Engineer: The target is a glutathione S-transferase from Paracoccaceae: MLALYTAPDTASTIIRLALAGRGIPLELRPVPRSPLALQGHDWRAVNPTGSFPLLQTPQGPVSETGAILLWLSDFHRLGPGPADAARPAFLKWLFFLSNMANAELRPLVWPQNYAPAESGAGQVTLTAGRFLTALAHVDEALRTTPEMFPLLGPLSAYVLMLGRWAAQYPLNHPRWFHLTAFPDLLAHALAAEALPEARAIAAEEGLGETPFSAPPPAPPLS

The starting design is an 88-residue minibinder: MAKRPGETRREHAERVLAEVRPIFDRAVERAGDPARFVVEPLEQNMEEQGPALPALMFTIAEVIDYAGDELAPADLERLEEIYDELVA

The predicted pose of the binder on its target:
Amino acid sequence: MLALYTAPDTASTIIRLALAGRGIPLELRPVPRSPLALQGHDWRAVNPTGSFPLLQTPQGPVSETGAILLWLSDFHRLGPGPADAARPAFLKWLFFLSNMANAELRPLVWPQNYAPAESGAGQVTLTAGRFLTALAHVDEALRTTPEMFPLLGPLSAYVLMLGRWAAQYPLNHPRWFHLTAFPDLLAHALAAEALPEARAIAAEEGLGETPFSAPPPAPPLS
Amino acid sequence: MAKRPGETRREHAERVLAEVRPIFDRAVERAGDPARFVVEPLEQNMEEQGPALPALMFTIAEVIDYAGDELAPADLERLEEIYDELVA
Repeated sequence: MLALYTAPDTASTIIRLALAGRGIPLELRPVPRSPLALQGHDWRAVNPTGSFPLLQTPQGPVSETGAILLWLSDFHRLGPGPADAARPAFLKWLFFLSNMANAELRPLVWPQNYAPAESGAGQVTLTAGRFLTALAHVDEALRTTPEMFPLLGPLSAYVLMLGRWAAQYPLNHPRWFHLTAFPDLLAHALAAEALPEARAIAAEEGLGETPFSAPPPAPPLS
Repeated sequence: MAKRPGETRREHAERVLAEVRPIFDRAVERAGDPARFVVEPLEQNMEEQGPALPALMFTIAEVIDYAGDELAPADLERLEEIYDELVA
């Protein structure tokens, strides 16, 4: 039995979306949606590293969004397995989403964790440009290699949530993100949010009627 | 500055860059740090990952918002025009 530690509208939502509609039994274990719980600090006995999200498997705990998606691809066929011709490209995009997109988005959502207040605006400006450029590369891949991004597959679920969060957080730069500048991601978002399984999760987590194409503003974080 | 028929996304971004680069250079010369702090990160990102239209749109907006009062009026008007066309 798989068990996922979850909080609404977090990296655990990526995992839920990737598992949606697949008939794989999954127990959800809610944790408080807070910076400390999102980092795993409040339940270190279950996850010694303090990482979030966390998936309990028969083989033990797996943390890191990318690692969880990779494990699920190998053991539950969510994405290309080691013997599939598409595996090298899948690995590239999975790590690109983690290292070049998500890692650049976190400082935009949590700037106080990455720079002192007097340096925060400069940090946001630099990091926003990097994130937008990385997402433009994914947008092009959605156009040129759409088979790598089946709707609600692991790469799809990952980039949809990154796009959602980018759209929700206005920063001190209210014109920094326009989903219309990423036309293939926008089309993908519209298609994904029409799926019954995505709509069910969006309703349960309060993500809004258009969770990916036009997300509602995020509630205050601090 | 809308995308042209047959133009790739990279070609579109390069055309926008060619249009805005002289304006950015003048903005840095006139405004100093407010313009430099938003233009230099774009230049670094382009060297690392190539030009991308969403990042150019962000830099255009940042120059308008943080250095606009110190731009030549024609340059400000042109940046606003480009930005509005790209967002539409």

What does the site look like?

Analyst: It spans a helical stretch of the target from Ala121 to Arg143 and a partly looped segment from His173 to Asp184. Binder helix 2 lies along the first, while helix 3 sets Pro54 and Phe58 against a hydrophobic patch around target Leu132. Binder Arg9 pairs with target Asp139, Glu140 and Asp184, and binder Asp65 with target Arg175. All structures and changes in binding here are predictions rather than measurements.

Engineer: What happens in the first trial, with Pro41Ser and Gln49Thr?

Analyst: Predicted binding is essentially unchanged, so the start remains the running best. In helix 2, Pro41 rests on target Leu126, while Gln49 meets target Thr133 and hydrogen-bonds through its backbone to His137. Both replacements only graze the surface. Binder Phe37 gains packing on target Gly122, Thr125 and Leu126, which may offset the losses.

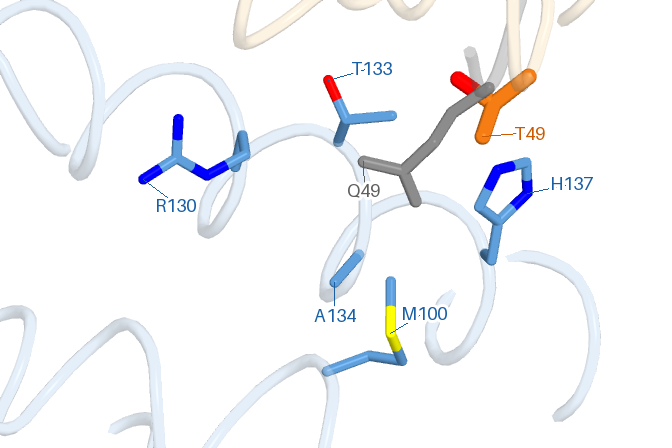
Gln49Thr, with the old side chain gray, the new one orange, and target residues including Thr133 and His137 blue. Dashes in these pictures mark polar contacts in a single prediction; a bond that most other predictions lack is treated as absent in the text.

Engineer: What about Arg9Asn, Glu62Ser and Asp65Glu?

Analyst: The variant underperforms in silico and has no reliable placement on the target. Asparagine cannot supply Arg9's salt bridges from helix 1, and serine may be too short for Glu62's hydrogen bonds from helix 3 to target Thr125 and His173. Glu65 keeps its charge but is longer. Their effects cannot be separated.

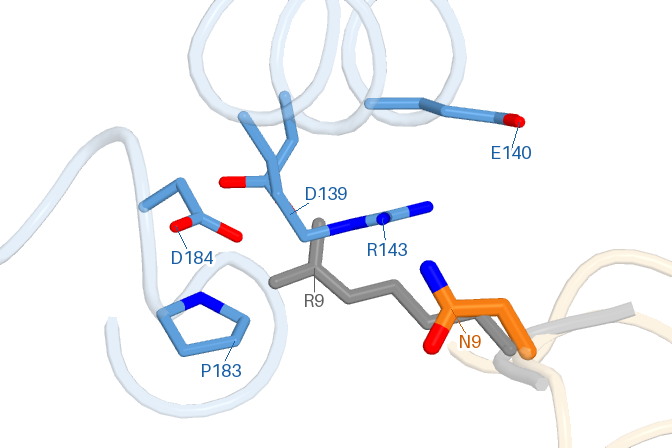
Arg9Asn beside target Asp139, Glu140 and Asp184.

Engineer: And Gln49Gly, Gly50Glu and Asp65Glu?

Analyst: The predicted effect is negative. Position 49 loses target Thr133 and His137, Glu50 in the binder's loop finds no lasting partner, and Glu65 lacks the salt bridge to target Arg175. Keeping a charge does not guarantee keeping an ion pair.

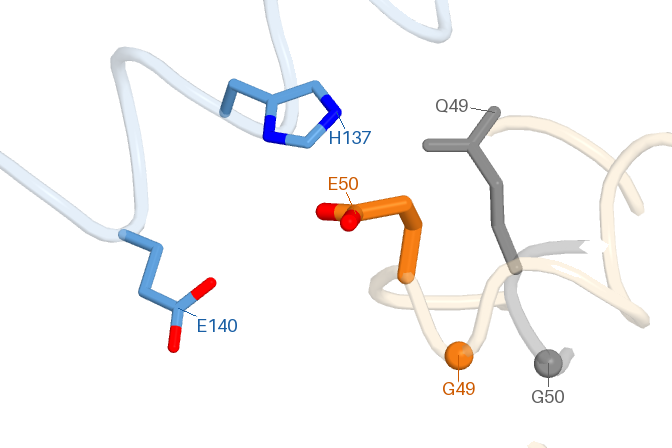
Gln49Gly and Gly50Glu near target His137 and Glu140, with the old binder laid onto the new pose.

Engineer: How do Arg9Leu and Val38Gly fare?

Analyst: Predicted binding is far weaker, and the pose is uncertain. Leucine offers the target's acidic cluster no complementary charge. Glycine removes the side chain that meets target Thr125 and may also loosen helix 2.

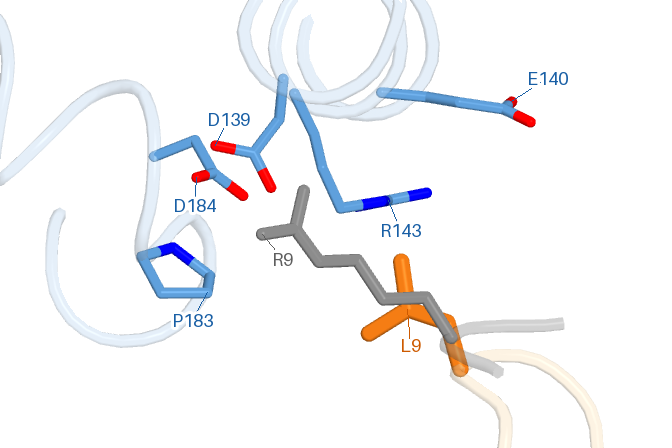
Arg9Leu with target Asp139, Glu140, Pro183 and Asp184.

Engineer: Next come Asn45Gln, Pro54Ala and Phe58Asp.

Analyst: These are computed to be highly unfavorable, with no dependable pose. In the running best, Asn45 touches target Arg130, Pro54 nestles among target Leu132, Ala136, Ala181 and Phe182, and Phe58 covers a patch including target Ala128, Leu132 and Trp176. Shrinking the proline and burying a carboxylate in place of the ring would probably both be costly.

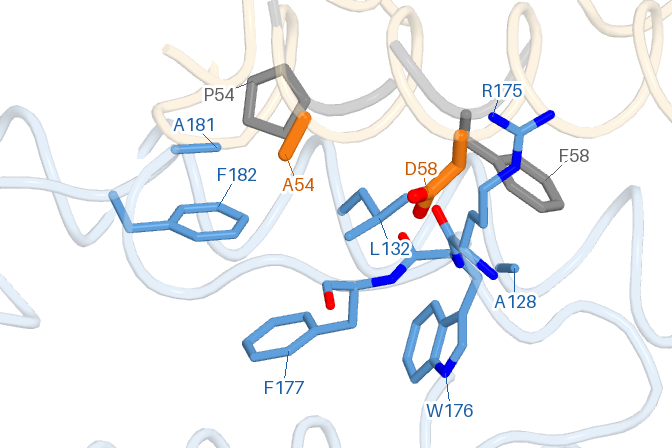
Phe58Asp and Pro54Ala near target Leu132, Trp176 and Phe182, with the variant laid onto the earlier pose.

Engineer: What do Pro41Thr and Val87Leu do?

Analyst: They outperform the start in silico by a wide margin, and both carry forward into a new running best. Thr41 packs against target Thr125 as well as Leu126, and Leu87 in helix 4 settles against target His178, which valine only brushes. Replacing proline may also steady helix 2. Binder Phe37 engages too, but it does so with Ser41 without a net gain, so that alone seems insufficient.

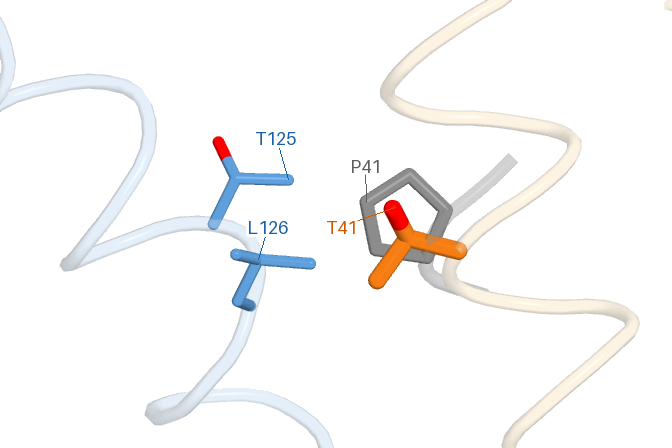
Pro41Thr beside target Thr125 and Leu126.

Engineer: From there, what about Phe37Glu, Gln49Gly and Leu87Ala?

Analyst: The predicted effect is strongly negative. Glu37 gives up the ring's packing on target Gly122, Thr125 and Leu126, Gly49 loses target Thr133 and His137, and Ala87 falls short of target His178. Packing disappears at several separate places, so no single mutation takes the blame.

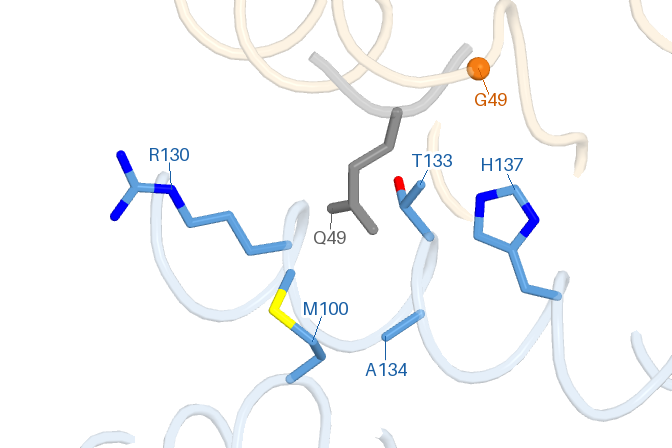
Gln49Gly near target Arg130, Thr133 and His137.

Engineer: And Glu70Asp with Leu87Val?

Analyst: This pair underperforms heavily in silico, which the contacts do not readily explain. Position 70 in helix 3 has no stable target contact either way, and Val87 still meets target His178. A salt bridge from binder Glu48 to target Arg130 disappears, but its importance is unclear.

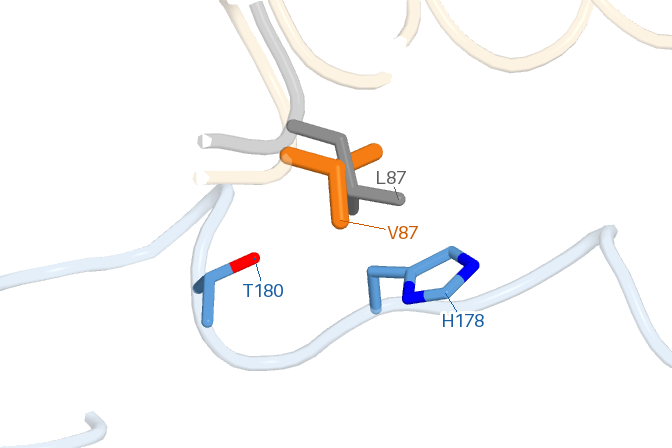
Leu87Val beside target His178 and Thr180.

Engineer: What comes of Ala61Gln and Glu80Tyr?

Analyst: Predicted binding is much weaker. Both original residues meet target Arg175, Ala61 by packing and Glu80, from helix 4, by a salt bridge. Gln61 gains a hydrogen bond to that arginine's backbone, but binder Tyr83 loses its own, and the salt bridges from binder positions 65 and 80 vanish. The new bond apparently cannot pay for the disrupted network.

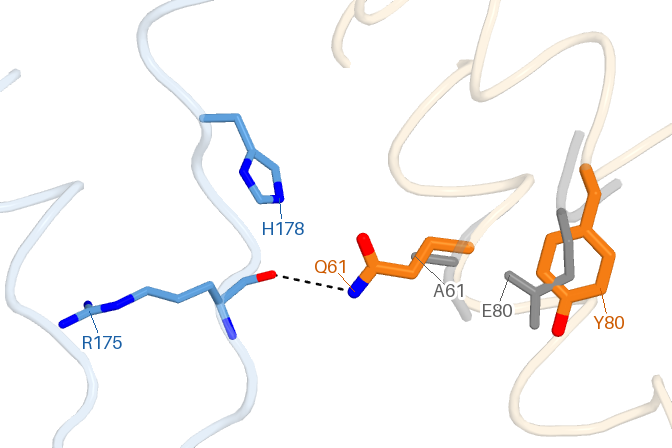
Ala61Gln and Glu80Tyr with target Arg175 and His178.

Engineer: How about Thr41Ser and Asn45Gln?

Analyst: They are computed to be very unfavorable. Serine lacks threonine's methyl group and only skims target Thr125 and Leu126. The longer Gln45 loses asparagine's hydrogen bonds to target Thr133 and the Gly129 backbone, along with its packing on Arg130. This face of helix 2 seems sensitive to exact side-chain shape.

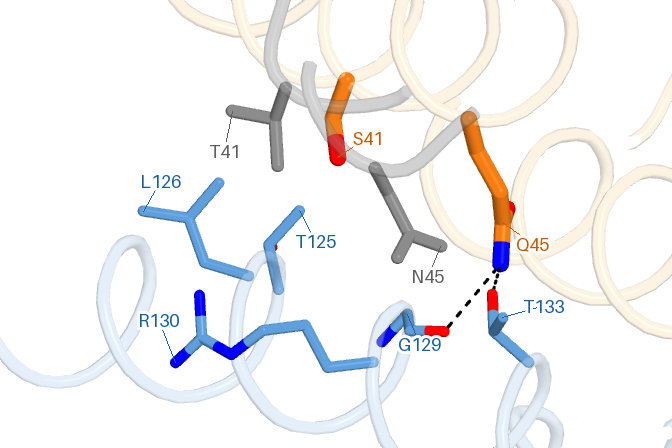
Asn45Gln and Thr41Ser near target Thr125, Leu126, Gly129 and Thr133.

Engineer: What happens with Leu42Phe, Thr59Tyr and Leu87Val?

Analyst: Predicted binding is stronger, and this becomes the running best, with all three mutations kept. Tyr59 reaches from helix 3 to target Gly129, where the absence of a side chain plausibly leaves room for a ring. Thr59 has no lasting target contact, nor does either residue at 42. Val87 only brushes target His178 and Thr180, so leucine is dispensable here. Binder Glu62 also regains a hydrogen bond to target His173. The tyrosine is a tempting explanation, but it is not isolated.

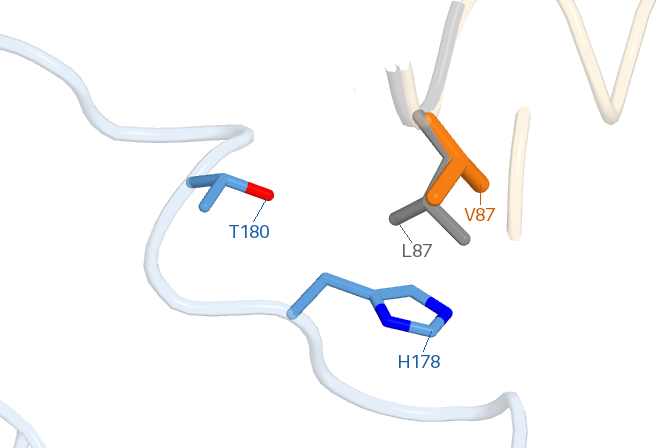
Leu87Val with target His178 and Thr180.

Engineer: On that design, what do Phe37Leu and Ala55Glu give?

Analyst: A large negative predicted effect, with no trustworthy pose. Leucine offers less surface than Phe37 to the target helix. Ala55 in helix 3 sits just off target Gly129, Leu132 and Thr133, where glutamate might force a charge into a tight, partly nonpolar space.

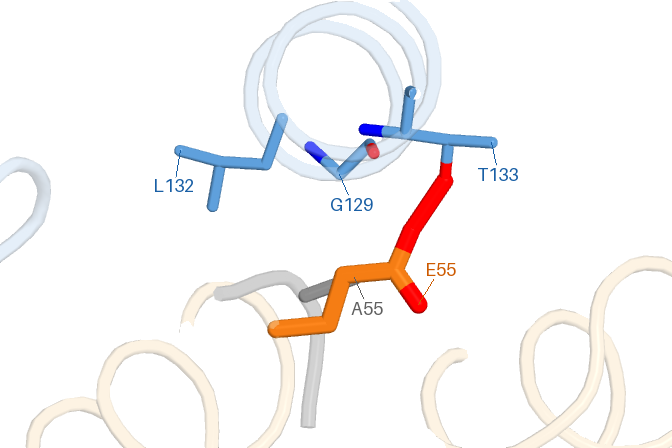
Ala55Glu beside target Gly129, Leu132 and Thr133.

Engineer: And Arg9Lys, Asn45Pro and Pro54Leu?

Analyst: The variant falls far below the running best in silico, and its placement is unresolved. Lysine keeps the charge but lacks arginine's broad hydrogen-bonding group. Pro45 cannot make asparagine's bond to target Thr133 and may kink helix 2, while Leu54 may fit poorly where proline sits against target Leu132 and Phe182.

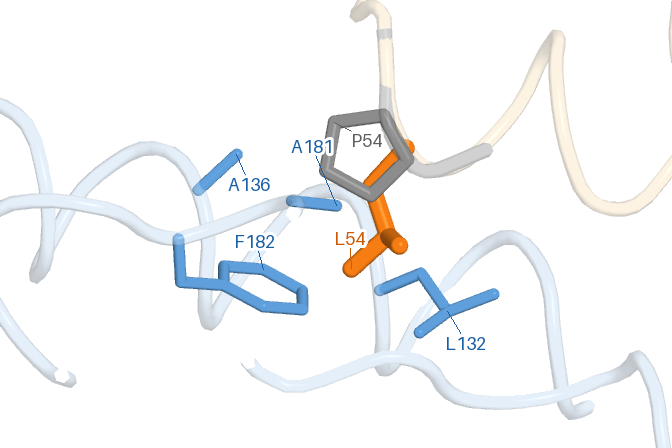
Pro54Leu among target Leu132, Ala136, Ala181 and Phe182, with the variant laid onto the earlier pose.

Engineer: What about Phe37Tyr, Asn45Ile and Ala61Pro?

Analyst: The combination is computed to be strongly unfavorable. Tyr37 hydrogen-bonds to the backbone of target Gly122 but leaves Leu126. Ile45 trades the bond to target Thr133 for packing on Gly129 and Arg130. Pro61 hardly reaches target Arg175, which also loses its polar bonds to binder Asp65 and Tyr83, perhaps because proline distorts helix 3.

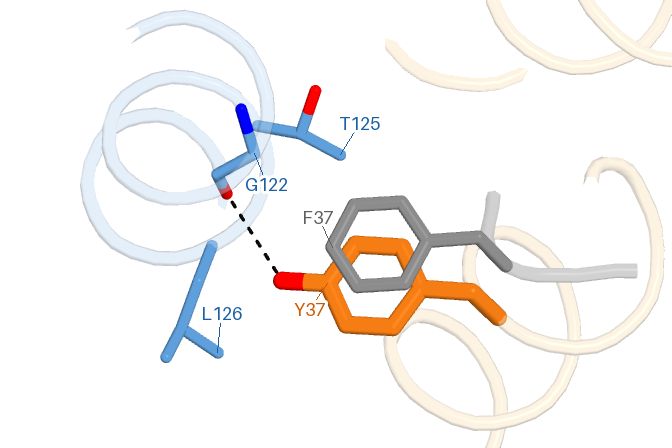
Phe37Tyr with target Gly122, Thr125 and Leu126.

Engineer: How do Phe37Met and Thr41Leu compare?

Analyst: They underperform markedly in silico. Met37 keeps only a glancing contact with target Gly122, while Leu41 spreads across target Gly122, Thr125 and Leu126. The same patch is still covered, suggesting that leucine cannot substitute for the combined fit of a ring and a threonine.

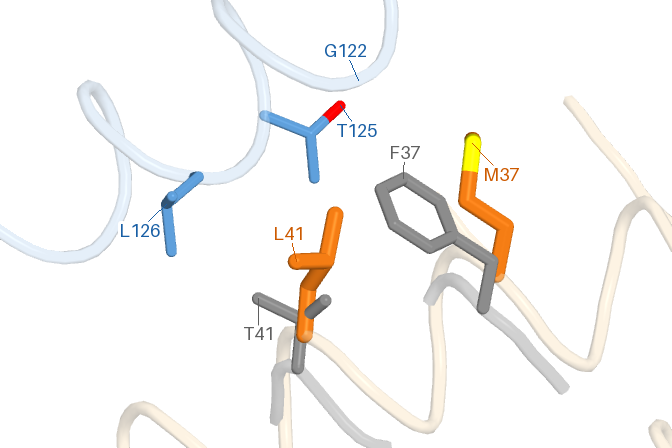
Thr41Leu and Phe37Met near target Gly122, Thr125 and Leu126.

Engineer: Next are Arg9Ser, Asn45His and Ala55Trp.

Analyst: Predicted binding is far weaker. Ser9 loses the target's acidic cluster, although His45 keeps the hydrogen bond to target Thr133. Trp55 gains packing on target Leu132, Thr133 and Ala136, but binder Ala52, Pro54 and Met57 each lose some of theirs. The bulky ring may be wedging its neighbors away.

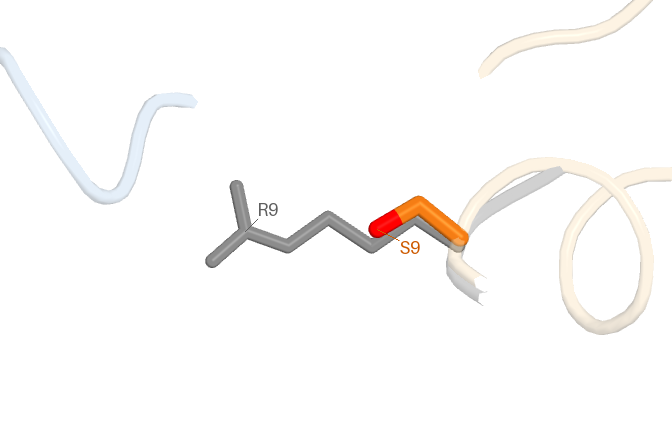
Arg9Ser, with the old binder laid onto the new pose and no target residue close enough to draw.

Engineer: What follows from Arg9Gly, Phe37Val and Ala61Lys?

Analyst: The predicted effect is sharply negative. Gly9 makes no salt bridges, and Val37 retains only a light touch on target Gly122. Lys61 loses alanine's contact with target Arg175, and binder Asp65 loses its salt bridge there. A long, positive side chain may crowd or repel that arginine.

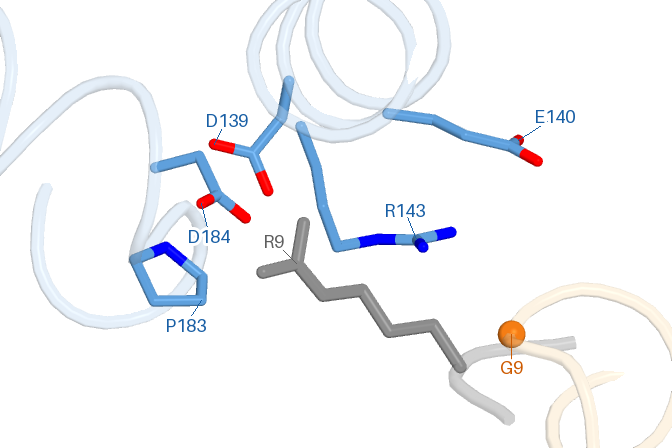
Arg9Gly near target Asp139, Glu140 and Asp184.

Engineer: And Phe58Lys with Glu62Leu?

Analyst: They are computed to be highly unfavorable, leaving no credible pose. Lysine would bring charge to the patch around target Val124, Leu132 and Trp176, while leucine cannot make Glu62's hydrogen bonds to target Thr125 and His173. Each probably mismatches its surroundings.

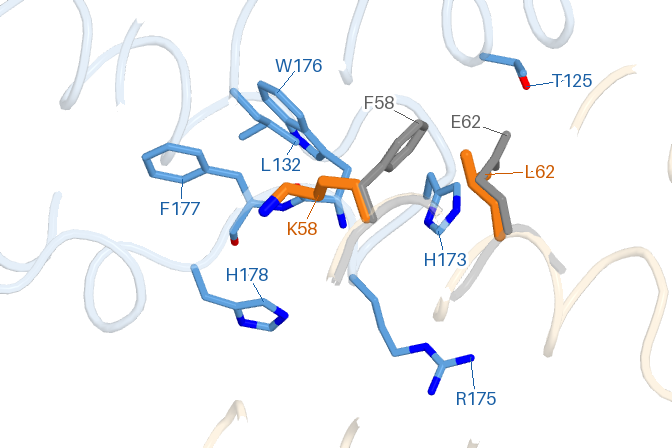
Phe58Lys and Glu62Leu near target Thr125, Leu132, His173 and Trp176, with the variant laid onto the earlier pose.

Engineer: Which design is best overall?

Analyst: The one from the eleventh trial: MAKRPGETRREHAERVLAEVRPIFDRAVERAGDPARFVVETFEQNMEEQGPALPALMFYIAEVIDYAGDELAPADLERLEEIYDELVA

It carries Pro41Thr, Leu42Phe and Thr59Tyr, with position 87 back at valine. It far outperforms the start in silico, and its interface is modelled with confidence.

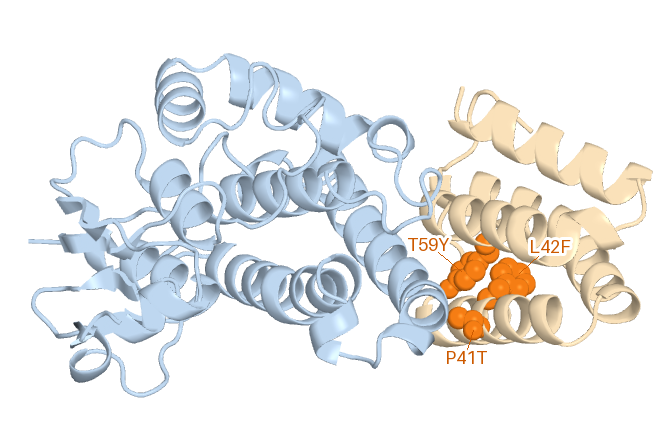
The final complex, with the target pale blue, the binder pale orange and side chains that differ from the start as orange spheres.

Engineer: So what does this target want from a binder?

Analyst: The predictions favor a closely fitted nonpolar center with polar partners around it, though the mutations come in groups, so individual roles are inferred. At the center, they favor compact Pro54 and aromatic Phe58 around target Leu132, a small residue at 55, and possibly Tyr59 over target Gly129. Along binder helix 2, they favor Phe37 and Thr41 against target Thr125 and Leu126, with the amides Asn45 and Gln49 by target Thr133.

At the edges, they favor binder Arg9 at the acidic cluster, Glu62 hydrogen-bonding to the target, and small Ala61, acidic Asp65 and Tyr83 around target Arg175. They disfavor charge in the nonpolar center, bulk at binder positions 55 and 61, new prolines within helices, and trading established salt bridges or packing for a new contact.